The target is an HTH arsR-type domain-containing protein from Actinomycetes. Its binding site is a largely helical surface with adjoining loops, where nonpolar side chains lie among polar and charged ones.

Target sequence: MRKVATPPEAPLGDDSAVVQLFKALAHPMRASIVYRLISSPADVTELVAFLGVSQPLVSHHLRVLRDAHLVESVRDGRRQSYSLIDDHVASIFIDTLEHTKEHDHDCHH

The starting design was a 66-residue minibinder that met this surface with two helices.

Starting sequence: SMTEAERELDLFARAARGSLARIARMLRRDARRGSITPAEARRIYDDLVEYARENAEEAKRELAAQ

Backbone model:
Amino acid sequence: MRKVATPPEAPLGDDSAVVQLFKALAHPMRASIVYRLISSPADVTELVAFLGVSQPLVSHHLRVLRDAHLVESVRDGRRQSYSLIDDHVASIFIDTLEHTKEHDHDCHH
Amino acid sequence: SMTEAERELDLFARAARGSLARIARMLRRDARRGSITPAEARRIYDDLVEYARENAEEAKRELAAQ
Repeated sequence: MRKVATPPEAPLGDDSAVVQLFKALAHPMRASIVYRLISSPADVTELVAFLGVSQPLVSHHLRVLRDAHLVESVRDGRRQSYSLIDDHVASIFIDTLEHTKEHDHDCHH
Repeated sequence: SMTEAERELDLFARAARGSLARIARMLRRDARRGSITPAEARRIYDDLVEYARENAEEAKRELAAQ
């Protein structure tokens, strides 16, 4: 397996990308929105149905995610279709879910 | 429903634990390197834990208001 060189990382601080990503995802509804968008884009109506909460609440959390650069929207007629900005967001989220499993010792060596 | 909300909170709790564990490893690395002090590492971690707790409680209030 070819090893990818890792550049030196700046120390963690309040403004680091990983901290900002955690803060954006550290809300149950935002985590659920990101989880739902892994499989396919969705408009607000679909997210309302998925979460079972009001549209203003969904729209609020979508704005937080957009401002954190985790989701994007594209106009599709009269609706806004939301999707994750790239596969990195999906991969990070999936990795965090797998990390919480009871046995995190698989094949790391 | 209650079952769906329970499933969503469980998903969040697992994701938050995994993310915090990853961040803790990075903070410990940085403290060993001397890039931050142990006190700074602890403060950053504790702030993130409290941030997650506050958001979980806010989500419960948001659901109760629905």

All structures and binding effects described here were computed, and none was measured. Each trial made one or more replacements in the binder and was compared with the parent sequence, meaning the best design up to that point.

Trial 1 made Leu48Phe in the second helix, where leucine rested against target Val19, Phe22 and Lys23. The modelled interface deteriorated. The phenylalanine could not be placed reliably, so poor accommodation of the larger ring remained only a possibility.

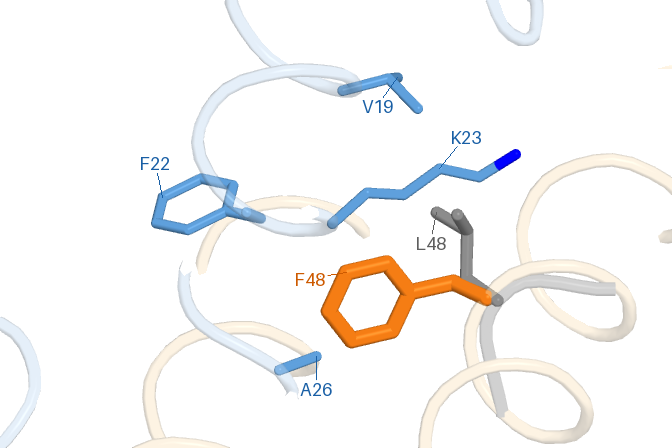
Leu48Phe is shown beside target Val19, Phe22 and Lys23, with the old side chain gray, the new one orange and target residues blue. The close-ups each come from a single predicted structure, whose polar contacts are dashed; a bond that most other predictions lack is treated as absent in the text.

Trial 2 made Ala15Leu in the first helix, at an alanine that touched target Phe93. The modelled interaction became much stronger, and the variant became the parent sequence. Leucine kept that contact and also reached target Thr96 and Leu97, probably burying nonpolar surface that a methyl group had left uncovered.

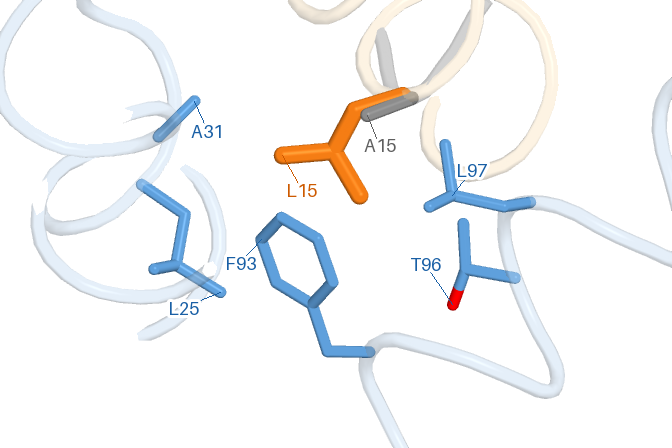
Ala15Leu is shown with target Phe93, Thr96 and Leu97.

In trial 3, Phe12Gln replaced a first-helix ring that lay against target Ala26, His27 and Pro28. The modelled interface deteriorated sharply. Of those partners glutamine kept only Pro28, while forming a hydrogen bond to target Ser32. In this parent sequence, the new bond apparently did not make up for the lost packing along the target loop.

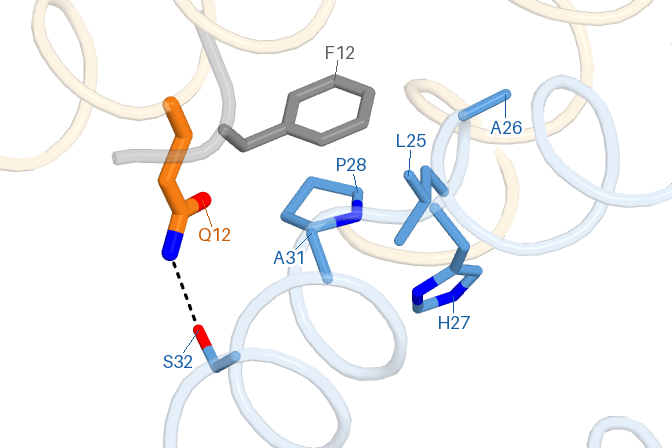
Phe12Gln is shown with target Ala26, His27, Pro28 and Ser32.

Trial 4 tested Ser19Met, at a first-helix serine in contact with target Phe22. The modelled interface improved, and the replacement was carried forward. Methionine lay against target Leu21, Phe22 and Leu25, suggesting that a long, flexible, nonpolar side chain suited this hydrophobic patch better than a short polar one.

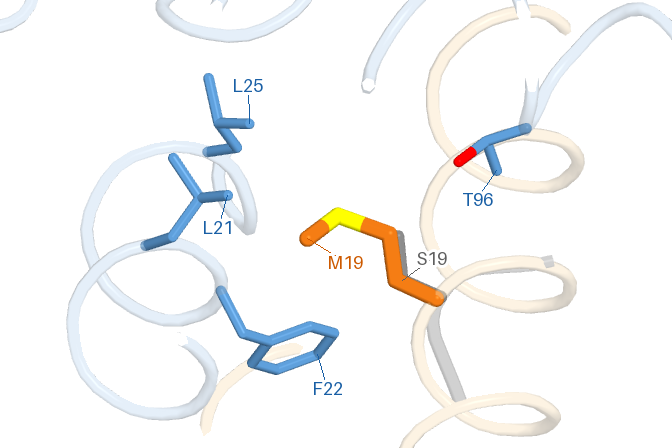
Ser19Met is shown with target Leu21, Phe22 and Leu25.

Trial 5 combined Glu4Arg/Phe12Trp in the first helix. The glutamate had only grazed target Gly52, while the phenylalanine covered target Ala26, His27 and Pro28. Together the replacements weakened the modelled interaction. Arginine formed hydrogen bonds to the backbone of target Ala49 and Phe50, and tryptophan kept the old ring's partners and added target Ala31. These gains did not explain the decline, and neither replacement could be blamed alone.

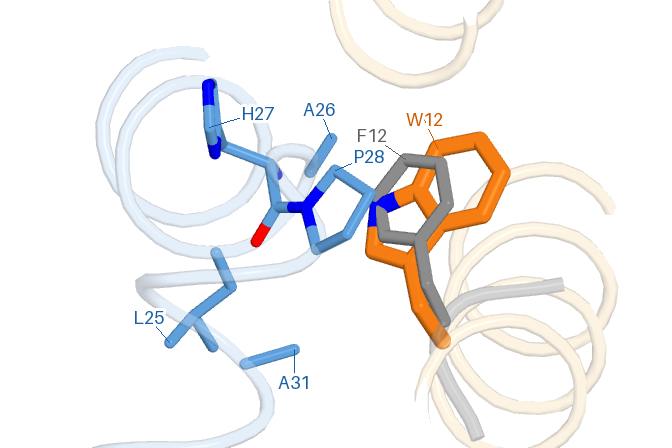
Phe12Trp is shown with target Ala26, His27, Pro28 and Ala31.

Trial 6 placed Ser35Lys in the loop between the binder's helices, where serine touched target Pro11. The modelled interface was essentially unchanged, and the parent sequence was retained. Lysine kept the contact and added a hydrogen bond to the backbone of target Glu9, perhaps worth little in competition with water.

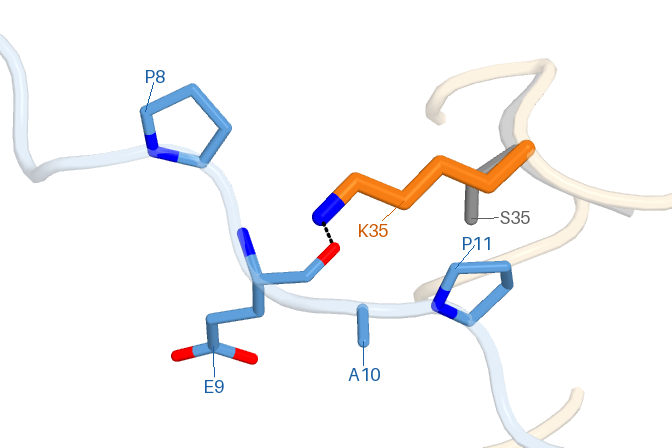
Ser35Lys is shown with target Glu9 and Pro11.

In trial 7, Ala52Asp altered a second-helix alanine that sat against target Phe22. The modelled interaction got weaker. Aspartate remained against the same ring, and the contacts of binder Leu11 and Phe12 shifted. A likely cost was the partial removal of water from a charged group beside a nonpolar surface.

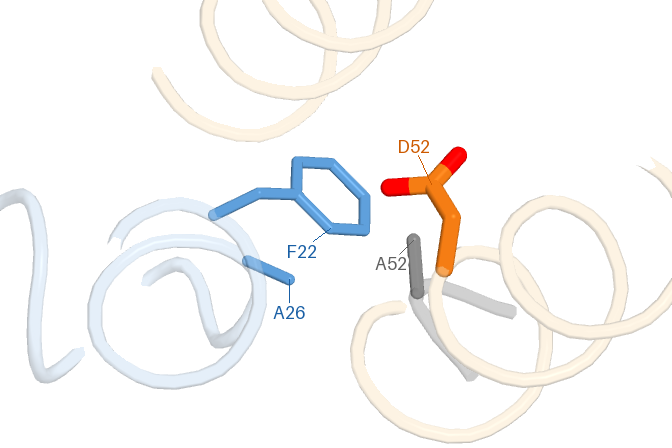
Ala52Asp is shown with target Phe22 and Ala26.

Trial 8 made Tyr51Leu in the second helix. The tyrosine touched target Lys23 and Ala26 and formed hydrogen bonds to target Arg30 and the Lys23 backbone. The modelled interaction stayed about as strong, and the replacement was not kept. Leucine retained only the packing against Lys23, while binder Arg17 gained a salt bridge to target Asp104. Either the tyrosine's hydrogen bonds contributed little or the new pairing offset their loss.

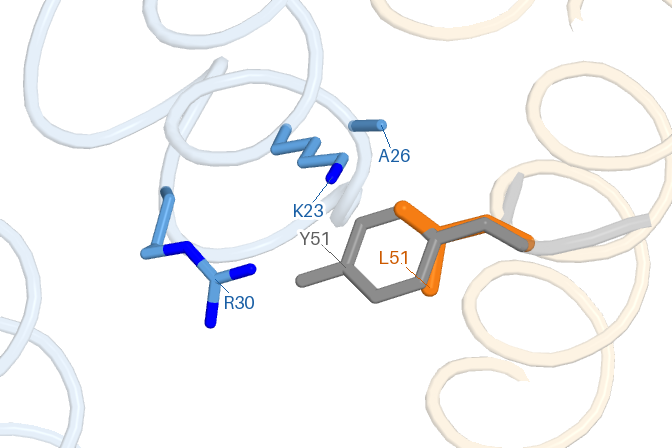
Tyr51Leu is shown with target Lys23, Ala26 and Arg30.

Trial 9 tested Arg14Met, at a first-helix arginine lying against target Thr100 and Lys101. Little changed in the quality of the modelled interface, so the parent sequence stood. Methionine formed a hydrogen bond to Thr100 through its backbone, and binder Arg17 again paired with target Asp104. The positive charge at binder position 14 thus appeared dispensable.

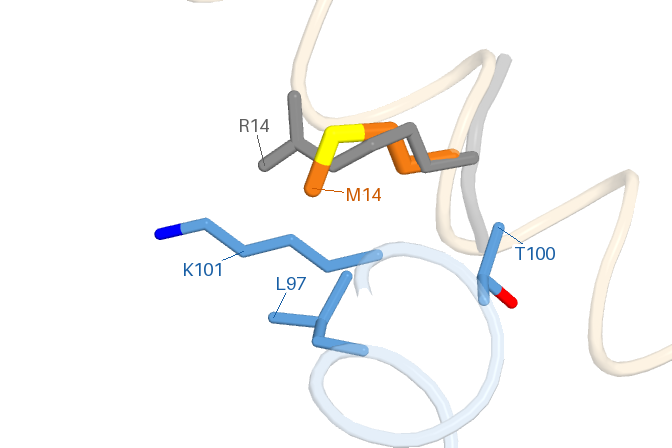
Arg14Met is shown with target Thr100 and Lys101.

Trial 10 paired Glu8Asp/Leu27Gln, at first-helix residues that touched target Leu51 and Leu12, respectively. The modelled interface deteriorated. Aspartate exchanged the Leu51 contact for a hydrogen bond to target Ser32, and glutamine stayed against Leu12. Both replacements offered less nonpolar surface to a target leucine, a plausible cause, although their effects were not separated.

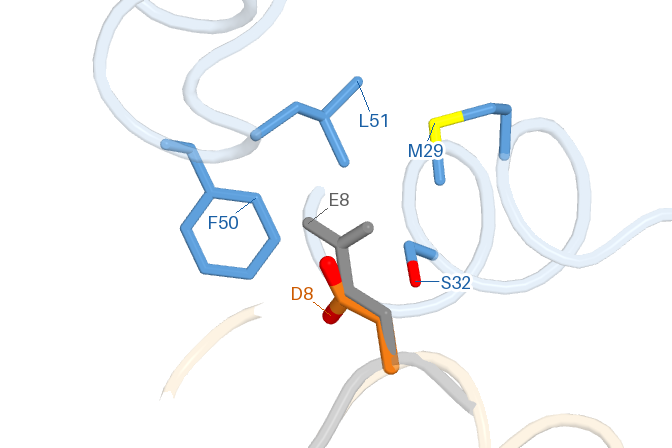
Glu8Asp is shown with target Ser32 and Leu51.

In trial 11, Leu15Phe changed the leucine that now rested on target Phe93 and Thr96. The modelled interaction held roughly steady, and leucine was retained. Phenylalanine kept both partners and reached target Leu25, but binder Met19 lost that same residue and binder Leu11 lost target Phe93. The larger ring seemed to redistribute packing among neighbours without adding to it.

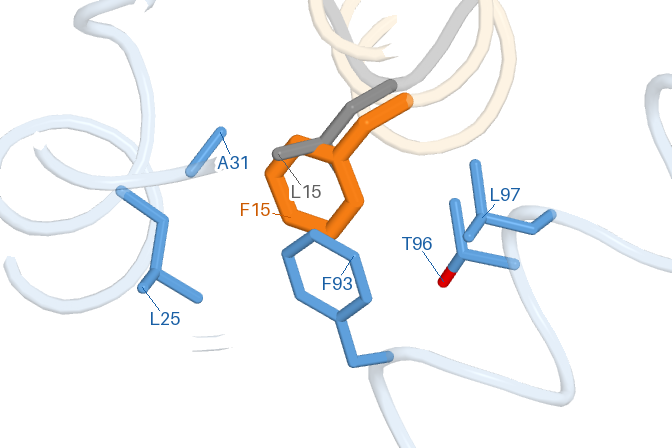
Leu15Phe is shown with target Leu25, Phe93 and Thr96.

Trial 12 made Leu11Glu/Phe12Leu. The original leucine contacted target Tyr35, Phe93 and Leu97, and the adjacent ring contacted target Ala26, His27 and Pro28. A much weaker modelled interaction resulted. Glutamate only brushed target Leu97 and Lys101, and the new leucine touched target Ala31 instead of the ring's partners. Introducing a charge at a hydrophobic patch and removing the ring may both have contributed.

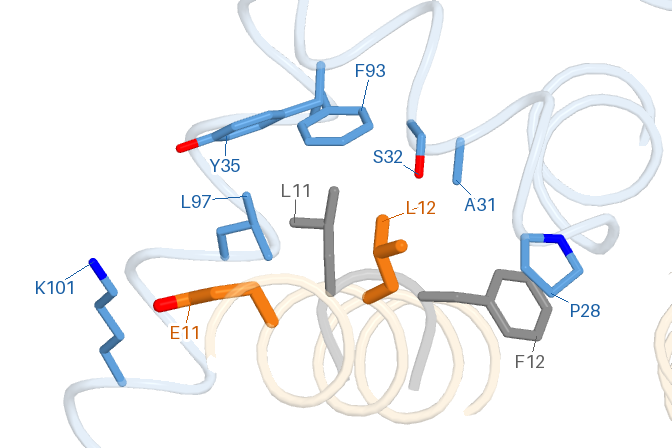
Leu11Glu/Phe12Leu is shown with target Ala31, Tyr35, Phe93 and Leu97.

Trial 13 combined Leu15Gly/Met19Leu, where leucine had touched target Phe93 and Thr96 and methionine had touched target Leu21, Phe22 and Leu25. The modelled interface deteriorated. Glycine made only marginal contact, whereas the new leucine kept the methionine's partners and added target Thr96. Glycine, which lacks a side chain and tends to destabilize helices, was the likelier cause, but it was not tested alone.

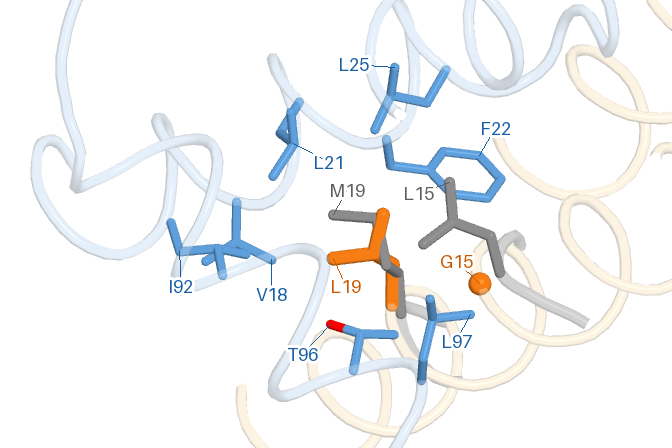
Leu15Gly/Met19Leu is shown with target Leu21, Phe22, Leu25 and Thr96.

In trial 14, Phe12Leu/Glu62Trp replaced the ring against target Ala26, His27 and Pro28 and a second-helix glutamate against target Met29 and Leu57. The modelled interaction weakened greatly. Leucine preserved the ring's partners, tryptophan moved to target Val53, and binder Leu9, Ala52 and Asn55 each lost packing. The fit apparently loosened along both helices, through either replacement or both.

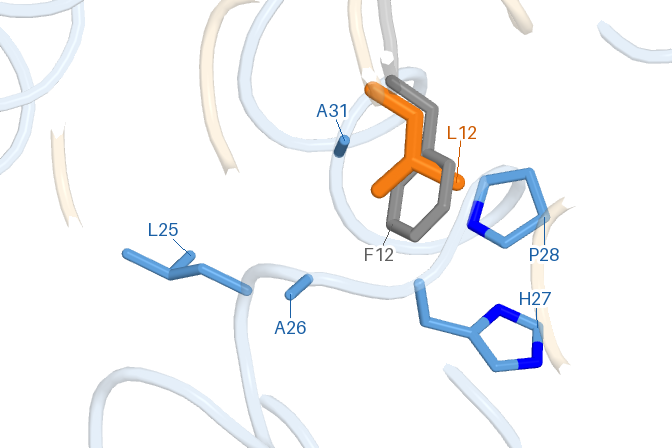
Phe12Leu is shown with target Ala26, His27 and Pro28.

Trial 15 tested Phe12Ile/Gln66Tyr, changing the same ring and the binder's terminal glutamine, which touched target Val53. The modelled interface deteriorated markedly. Isoleucine contacted target Pro28, Ala31 and Ser32, and tyrosine found no lasting partner. Binder Tyr51 and Asn55 also lost hydrogen bonds to the target backbone. A branched isoleucine may have fitted poorly by the target loop, though the tyrosine could have shared responsibility.

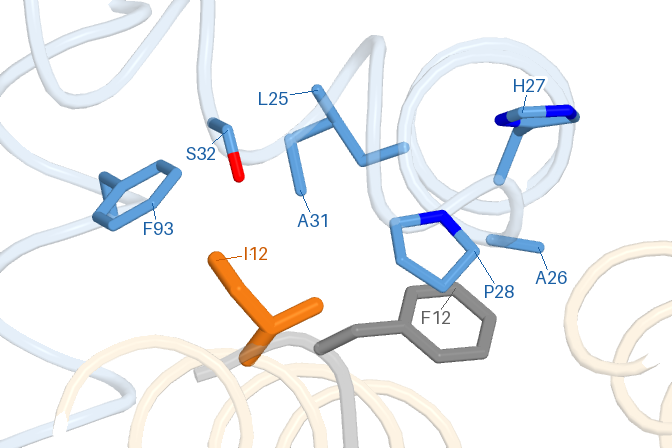
Phe12Ile is shown with target Pro28, Ala31 and Ser32.

Trial 16 made Glu4Arg/Glu8Ile, at glutamates that respectively grazed target Gly52 and rested on target Leu51. The modelled interaction got stronger, and both replacements entered the parent sequence. Arginine lay against target Leu51 and Gly52, while isoleucine bridged target Pro28 and Leu51. Better nonpolar coverage around Leu51 was a reasonable explanation. Neither replacement could be credited alone, since Glu4Arg had otherwise appeared only with Phe12Trp.

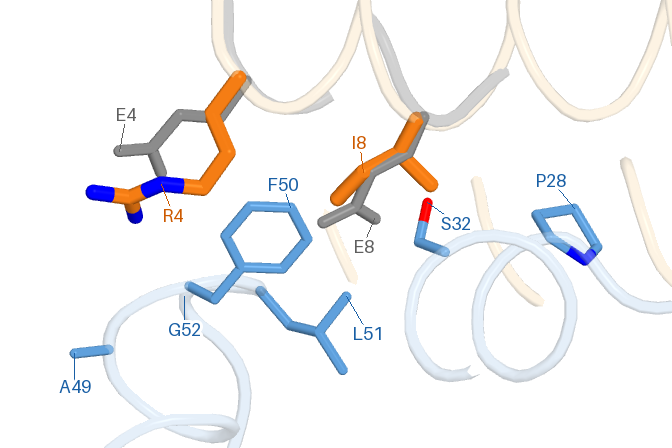
Glu4Arg/Glu8Ile is shown with target Pro28, Leu51 and Gly52.

Trial 17 applied Phe12Gln to this parent sequence, in which the ring still touched target Ala26, His27 and Pro28. The modelled interface was about as good as before, and phenylalanine was retained. Unlike in trial 3, glutamine kept all of these partners and formed a hydrogen bond to the Ala26 backbone. The intervening replacements at binder positions 4, 8 and 19 may have helped hold it in place, making the need for a ring dependent on its surroundings.

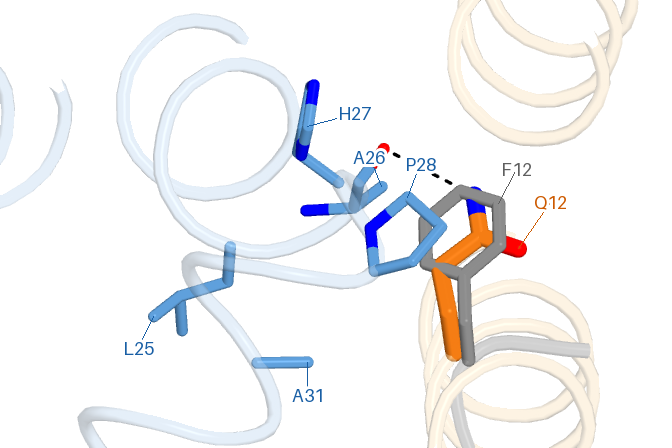
Phe12Gln is shown with target Ala26, His27 and Pro28.

The best design overall came from trial 16 and carried Glu4Arg/Glu8Ile/Ala15Leu/Ser19Met. Its modelled interaction was much stronger than that of the starting design, and its interface was predicted with confidence.

Final sequence: SMTRAERILDLFARLARGMLARIARMLRRDARRGSITPAEARRIYDDLVEYARENAEEAKRELAAQ

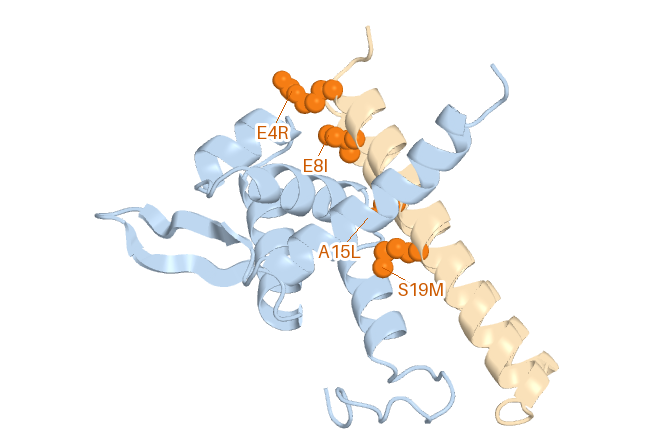
The whole final complex is shown with the target pale blue, the binder pale orange and the side chains that differ from the start as orange spheres.

Taken together, the predictions favored a continuous nonpolar face on the binder's first helix. The clearest preferences were for a substantial hydrophobic side chain at position 15, leucine or phenylalanine, against target Phe93 and Thr96, and for methionine over serine at position 19, against target Leu21, Phe22 and Leu25. Binder Arg4 and Ile8 were favored as a pair near target Leu51, and a paired trial supported keeping binder Leu11 against target Tyr35, Phe93 and Leu97. Phenylalanine was the most dependable residue at binder position 12, over target Ala26 to Pro28, with glutamine matching it in only one setting.

On the second helix, the predictions favored leucine over phenylalanine at position 48 and alanine over aspartate at position 52, both beside target Phe22. Binder positions 14, 35 and 51 tolerated the replacements tried without benefit. The predictions argued against placing acidic groups on the hydrophobic patches, stripping the side chain from position 15, or giving up nonpolar packing for an isolated hydrogen bond.